Q: The target is an alpha/beta hydrolase from an unclassified Cryobacterium: MVPVRRLHLSRSTAALAVEWMRDPGNAEKYGIDPNRIGAFGGSAGGNLVALLGTSGTGALTTGSRVAAVAELSGPVDLRASGLVNAGDGLTRITCEYLGCDNINRCAQSIDASASSRLDRSDPPVFIGTSSDEFIPVSQSRDFAAQLDRAGIRAELVVVPGFLHSIGILDEGMRARVAAFLHAELGR

The starting nanobody, numbered sequentially along its chain, is: DVQLVESGGGLVNPGGSLRLSCAASGRTFSIQLMGWFRQAPGKEREFVVAILRDGSAFDAVSLEGRFTISRDNAKNTVYLQINSLRPEDTAVYYCASSKYEITSPRLRPAYMDYWGQGTLVTVSS

In silico complex, binder last:
Amino acid sequence: MVPVRRLHLSRSTAALAVEWMRDPGNAEKYGIDPNRIGAFGGSAGGNLVALLGTSGTGALTTGSRVAAVAELSGPVDLRASGLVNAGDGLTRITCEYLGCDNINRCAQSIDASASSRLDRSDPPVFIGTSSDEFIPVSQSRDFAAQLDRAGIRAELVVVPGFLHSIGILDEGMRARVAAFLHAELGR
Amino acid sequence: DVQLVESGGGLVNPGGSLRLSCAASGRTFSIQLMGWFRQAPGKEREFVVAILRDGSAFDAVSLEGRFTISRDNAKNTVYLQINSLRPEDTAVYYCASSKYEITSPRLRPAYMDYWGQGTLVTVSS
């Protein structure tokens, strides 16, 4: 499958899914608690769920908002300044993803960066990553620091090594993600 | 495997100070974080303070900075300095470690890989 080149379609679909789950008719029919919706994703999915969580300023139980975000190895700052530690491969993939020829002239990167959209209303975030993987660890460390400065609960777990995304989702990481979501979603 | 042994607990007067020790042995090269938790009677185990391999430390905001962690790399030992002791600080204090570098304002017990057996601190009323 060709990688998605437009972030807007993926974000719109995720937002509509949350709104669909929160609709009173659908929530009742499928046993959904509309006040306890979270999001979990890795790699490009990690970027997506971070953007979903940093979108909007209303109560976390309304619209397309989610009450907790967990992400593994998600790049959250796609601006040129956020990619200073990235290899050429990540920069190229980011340009393809955003539809840019040159990351230094890519206005789309601002809106595609959860780190540029952060506000005090945003949900708690669990961040898992590896110290030496394809996504520079600075993506995760800087995001956790930004969340902390904004007064948002951030939990950062760094695994020694080079594994990416679902590659770090072993028994221990599954337990940690589950504990976070349970606590933040109220179960 | 990592083994953790706490020491230094005891009975102290309010306003006093106490220093706890936690000696690590076994596969200590795998430790990325060491920290202290406590459990008062009838309460859940709660985070106190932790230190990363690089020496940076973070504590539970609710403890008002009265708890300080330090590390002796040569001895694989961390210390908990508790100042201005209050009766509500009475608890069993546990040392814990993780093979992951973890940063959280409310470090969860579920994130820890190894635990010591605990040392009791009693602050007289």

A: All structures and binding outcomes discussed here are computed predictions, not measurements.

Q: What do A110E, Y111F and D113N in the binder's CDR3 loop do?

A: Predicted binding is weaker, so the starting design remains the reference for comparison. Binder Y111 packs against target F126, E155 and R176 and hydrogen-bonds to the latter two; F111, lacking the hydroxyl, keeps only the R176 packing. Neutral N113 loses a salt bridge to target R176, and E110 finds no steady partner. The pose also shifts, making the cause hard to isolate.

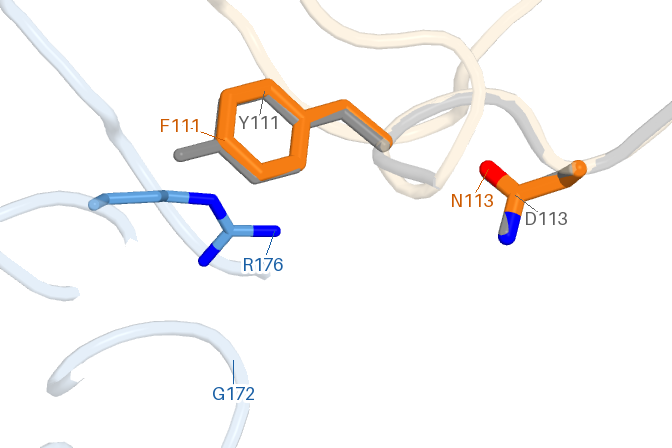
Y111F and D113N near target G172 and R176, with the old binder laid onto the new pose, old side chains gray, new ones orange and target residues blue. These views use one predicted model apiece and draw its polar contacts as dashes; the text goes by what most predictions agree on, which may be fewer bonds.

Q: What about I102F with S104A?

A: That is a large predicted loss. In the reference, binder I102 rests against target V157, and S104 against target E155. The variant cannot be placed confidently, so poor fit of the bulkier ring is only a guess.

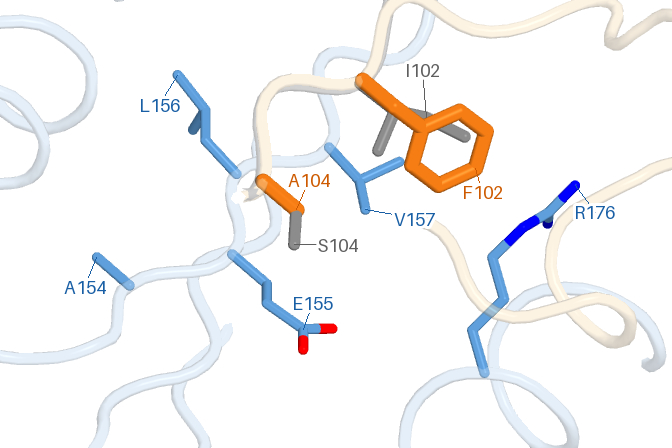
I102F and S104A beside target E155, L156 and V157.

Q: And Y100M, S104N and Y111K?

A: This variant is far inferior by the score, with no reliable pose. It removes both Y111 and Y100, which lies against target V157, V159 and R176 and hydrogen-bonds to D170. Flexible chains may replace these rings poorly, though S104N could also contribute.

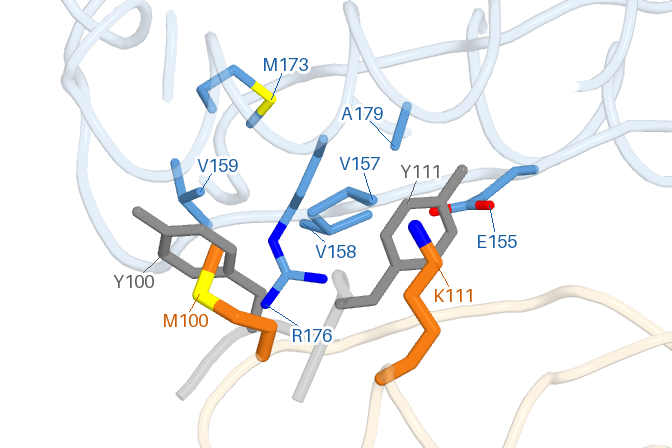
Y100M and Y111K among target E155, V157, V159 and R176.

Q: How does R108F with D113K fare?

A: It is expected to be a much weaker binder, and its placement is uncertain. Binder R108 forms salt bridges with target E155 and E184, as D113 does with target R176. Removing one charge and reversing the other probably spoils this complementarity.

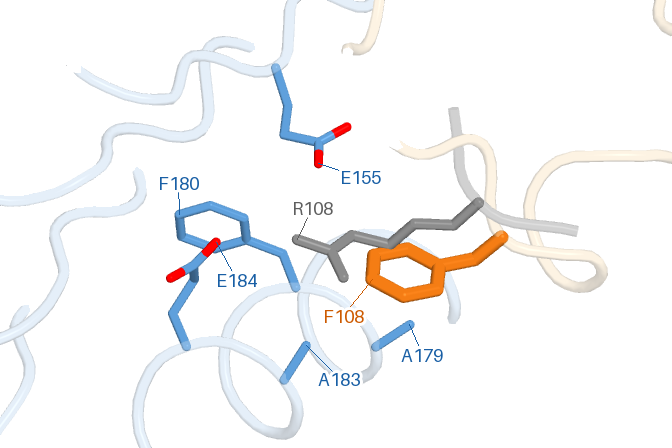
R108F near target E155, F180 and E184.

Q: What happens with S98N, E101D and R108S?

A: Predicted binding is much weaker, and no trustworthy pose emerges. Binder S98 only grazes target R176, but E101 forms a salt bridge with target R141 and a backbone hydrogen bond with V158. The shorter aspartate may reach R141 poorly, while serine cannot replace binder R108's charge.

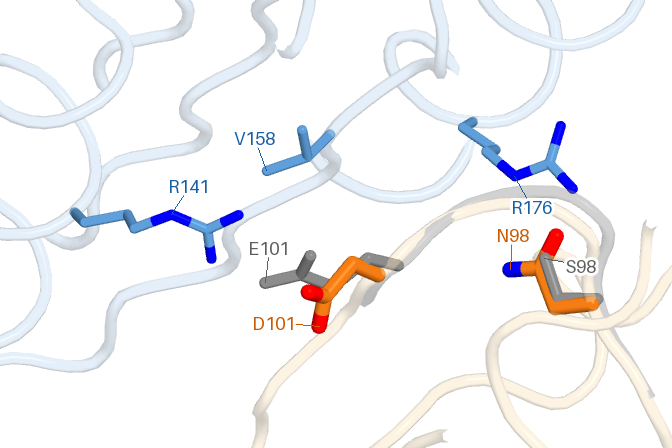
E101D and S98N laid onto the earlier pose, with target R141, V158 and R176.

Q: And Y111V with D113I?

A: The predicted loss is large. These branched hydrocarbons can supply neither the side-chain hydrogen bond to target E155 nor the salt bridge to R176. That may be the cause, but there is no dependable pose to inspect.

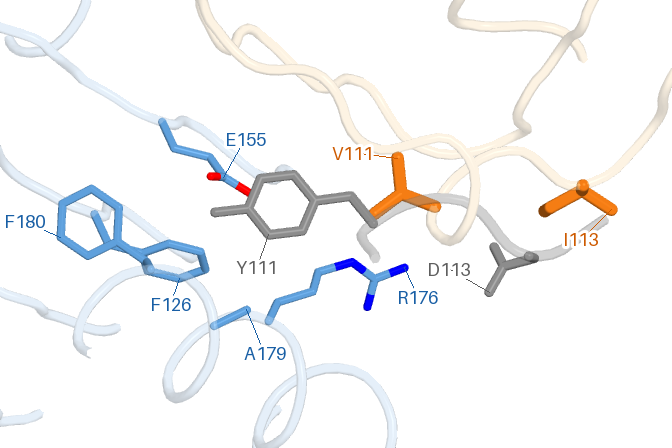
Y111V and D113I near target F126, E155 and R176.

Q: What do S98D and P105R do?

A: They give a predicted gain, and this variant becomes the reference. Two marginal contacts turn into salt bridges: binder D98 with target R176, and binder R105 with target D148, both partners lying in helices. Together they seem to outweigh the lost contacts of binder Q32 (in CDR1), Y100 and D113 with target P160, D170 and R176, respectively.

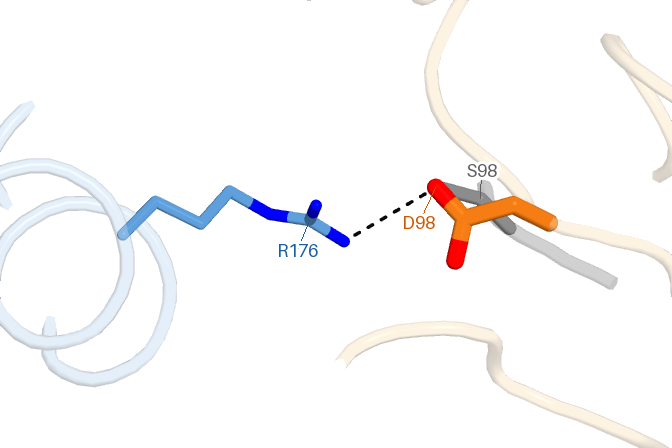
S98D beside target R176.

Q: What about S104D with R105N?

A: The variant is inferior by the score. Binder D104 gains a salt bridge to target R153 but sits against the negative E155, while N105 gives up the bridge to target D148. Binder R108 also approaches the positive target R153. One new ion pair apparently cannot cover these costs.

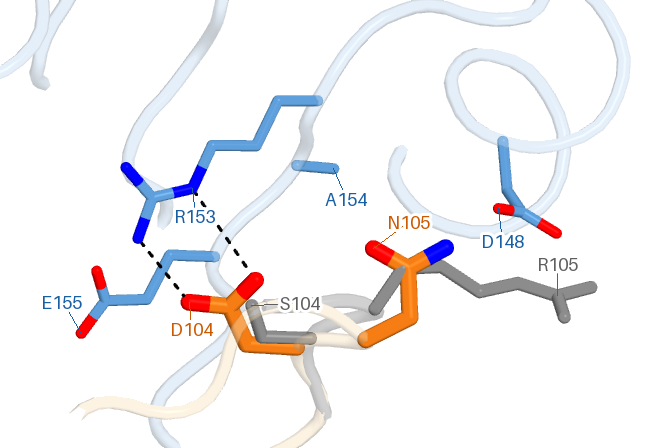
S104D and R105N with target D148, R153 and E155.

Q: And T103V alone?

A: Predicted binding is stronger, so the substitution joins the reference. Binder residue 103 keeps its backbone hydrogen bond to L156, on a target strand, and now also packs against that leucine. Exchanging a hydroxyl for a methyl preserves the shape and likely suits this nonpolar neighbor better.

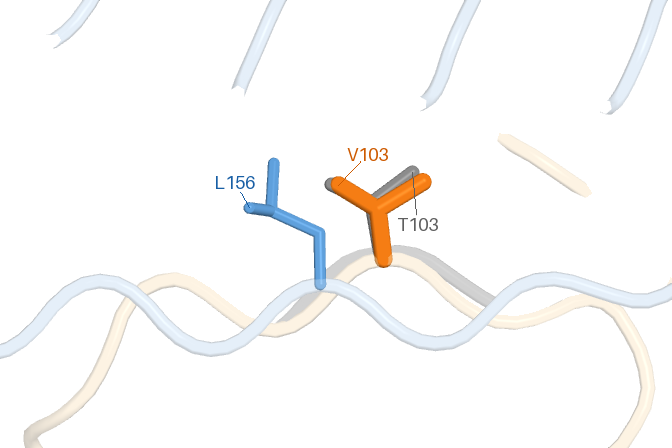
T103V beside target L156.

Q: How does D98S with V103T compare?

A: It brings a predicted loss. Binder S98 drops the salt bridge to target R176, and T103 the packing on target L156. Bridges form from binder D113 to target R176 and from binder R106 and R108 to target E184, but apparently do not compensate.

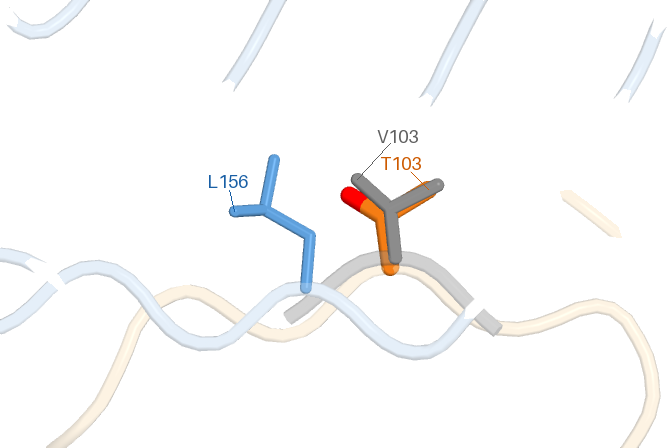
V103T beside target L156.

Q: What happens with Y100K and S104N?

A: This is expected to be a much weaker binder. Binder K100 still touches target V157 and V159, but loses the ring's packing on P160 and R176 and puts a positive charge near that arginine. Binder N104 adds a hydrogen bond to target E155, so lysine looks the likelier cause, though neither substitution is isolated.

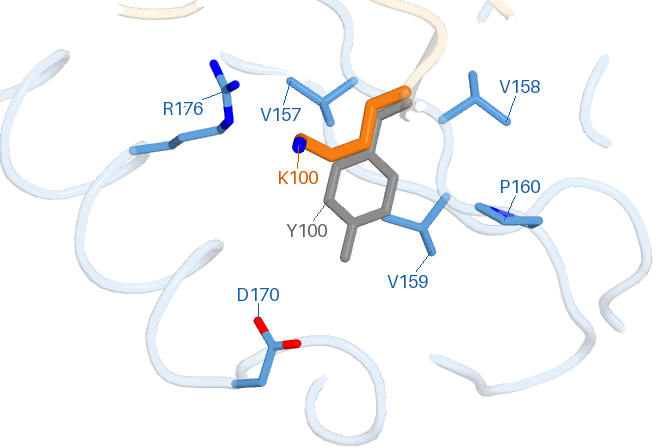
Y100K among target V157, V159, P160 and R176.

Q: And E101V alone?

A: Predicted binding is far weaker, with no convincing pose. Valine cannot form the salt bridge with target R141, which suggests that this ion pair helps anchor the loop along the target strand.

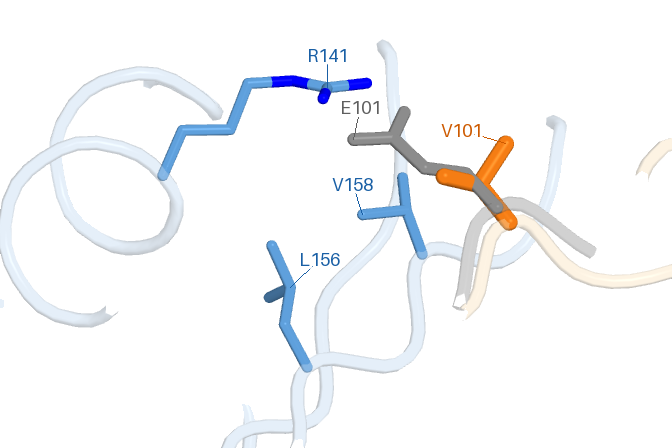
E101V near target R141, L156 and V158.

Q: What about Y100E, R106K and R108E?

A: The combination is far inferior by the score. Binder E100 gains a salt bridge to target R176 but loses contact with P160. Binder K106 leaves target R153 for the vicinity of another positive residue, R187, and E108 loses the light contacts its arginine made. A new ion pair may not make up for the lost packing.

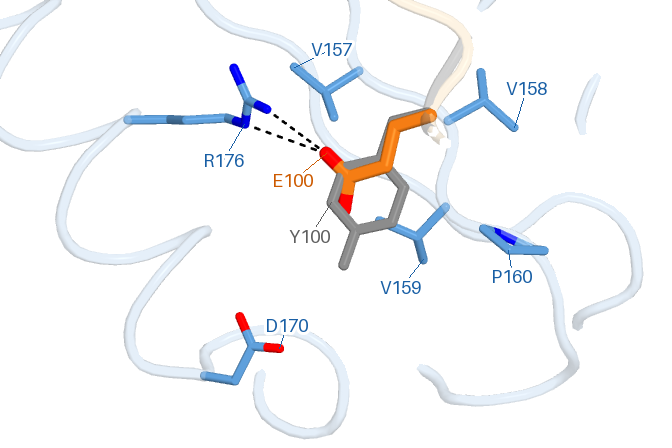
Y100E among target V157, V159, P160 and R176.

Q: How do R106Y and Y111E fare?

A: This variant is superior by the score and becomes the reference. Binder Y106 still packs against target R153, without arginine's repelling charge. Binder E111 trades tyrosine's packing and its hydrogen bond to target E155 for a salt bridge to R176, keeping the backbone hydrogen bond there. Either change might offset the new acid's closeness to target E155.

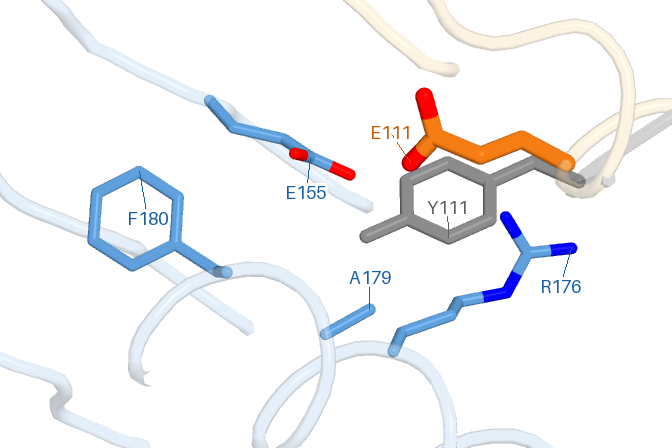
Y111E near target E155, R176 and A179.

Q: And D98G, E101L and R105Y?

A: They produce a large predicted loss and leave the pose unresolved. The binder charges paired with target R176, R141 and D148 all disappear. Given E101V, losing the glutamate might be enough by itself.

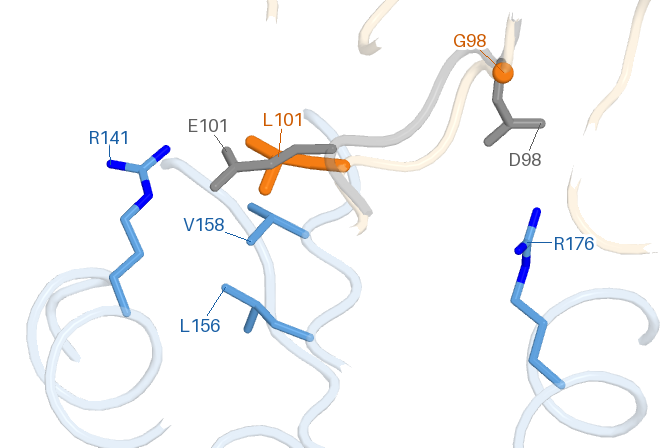
E101L and D98G laid onto the earlier pose, with target R141, V158 and R176.

Q: What do D54S, A57S and Y106Q do?

A: The variant is expected to be a stronger binder and takes over as the reference. Binder positions 54 and 57, in CDR2, make no lasting target contact before or after, and Q106 rests against target R153 as tyrosine does. The contacts do not explain this gain.

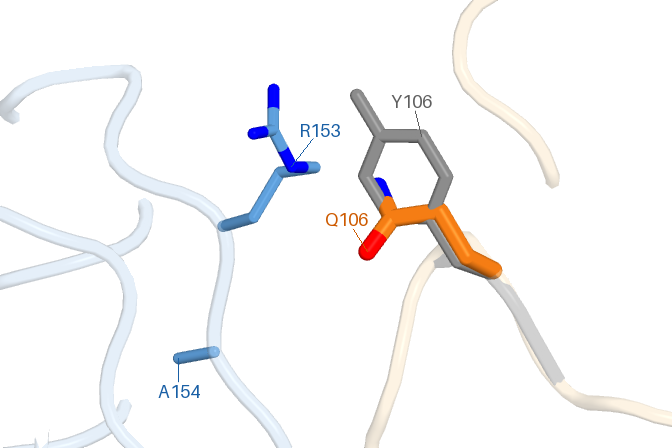
Y106Q beside target R153 and A154.

Q: What about D98W with R105K?

A: Predicted binding is much weaker. Binder W98 merely brushes target R176, and K105, though still positive, no longer holds target D148, perhaps because lysine has less reach than arginine. Besides both salt bridges, the packing of binder Y100, V103 and Q106 on target V157, L156 and R153, respectively, is lost.

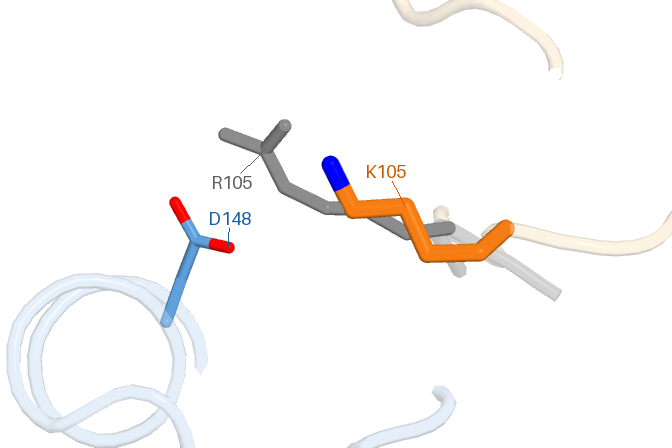
R105K near target D148.

Q: And Y100H with V103T?

A: The result is a predicted loss. Binder H100 keeps contact with target V157 and V159 and hydrogen-bonds to R176, but the smaller ring misses P160. Binder T103 again loses packing on target L156, which could alone explain the decline.

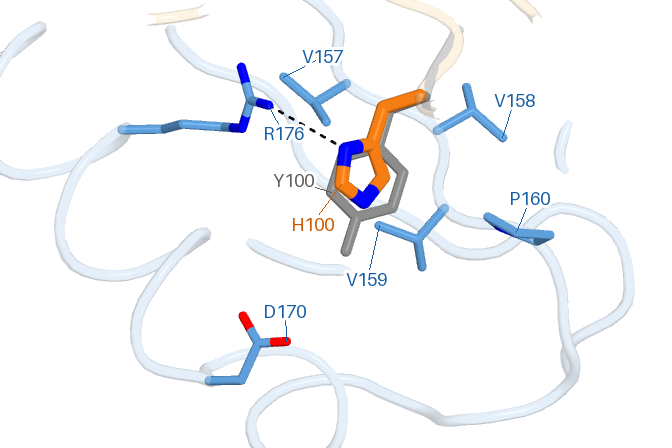
Y100H among target V157, V159, P160 and R176.

Q: Which design is best overall?

A: The one carrying D54S, A57S, S98D, T103V, P105R, R106Q and Y111E is far superior to the start by the score, with a confidently predicted interface. Its sequence is: DVQLVESGGGLVNPGGSLRLSCAASGRTFSIQLMGWFRQAPGKEREFVVAILRSGSSFDAVSLEGRFTISRDNAKNTVYLQINSLRPEDTAVYYCASDKYEIVSRQLRPAEMDYWGQGTLVTVSS

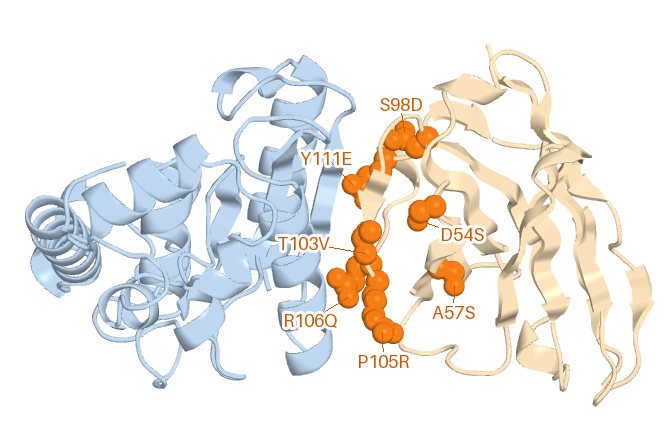
The whole final complex, with the target pale blue, the binder pale orange and side chains that differ from the start as orange spheres.

Q: What does this target want from a binder?

A: The predictions favor a CDR3 lying along the target strand, with binder residues 101 and 103 making backbone hydrogen bonds to target V158 and L156. Binder Y100, I102 and V103 cover the nonpolar stretch from target L156 to P160. Around them sit matched charges: binder E101 with target R141, D98 and E111 with target R176, R105 with target D148, and R108 with target E155. Small S104 and a neutral residue at 106 complete the binder's surface. Only E101 and V103 are supported by single substitutions; the rest is inferred from combinations.

The predictions argue against stripping those charges, replacing binder Y100, enlarging I102, returning to threonine at 103, or placing positive side chains beside target R176 or R153.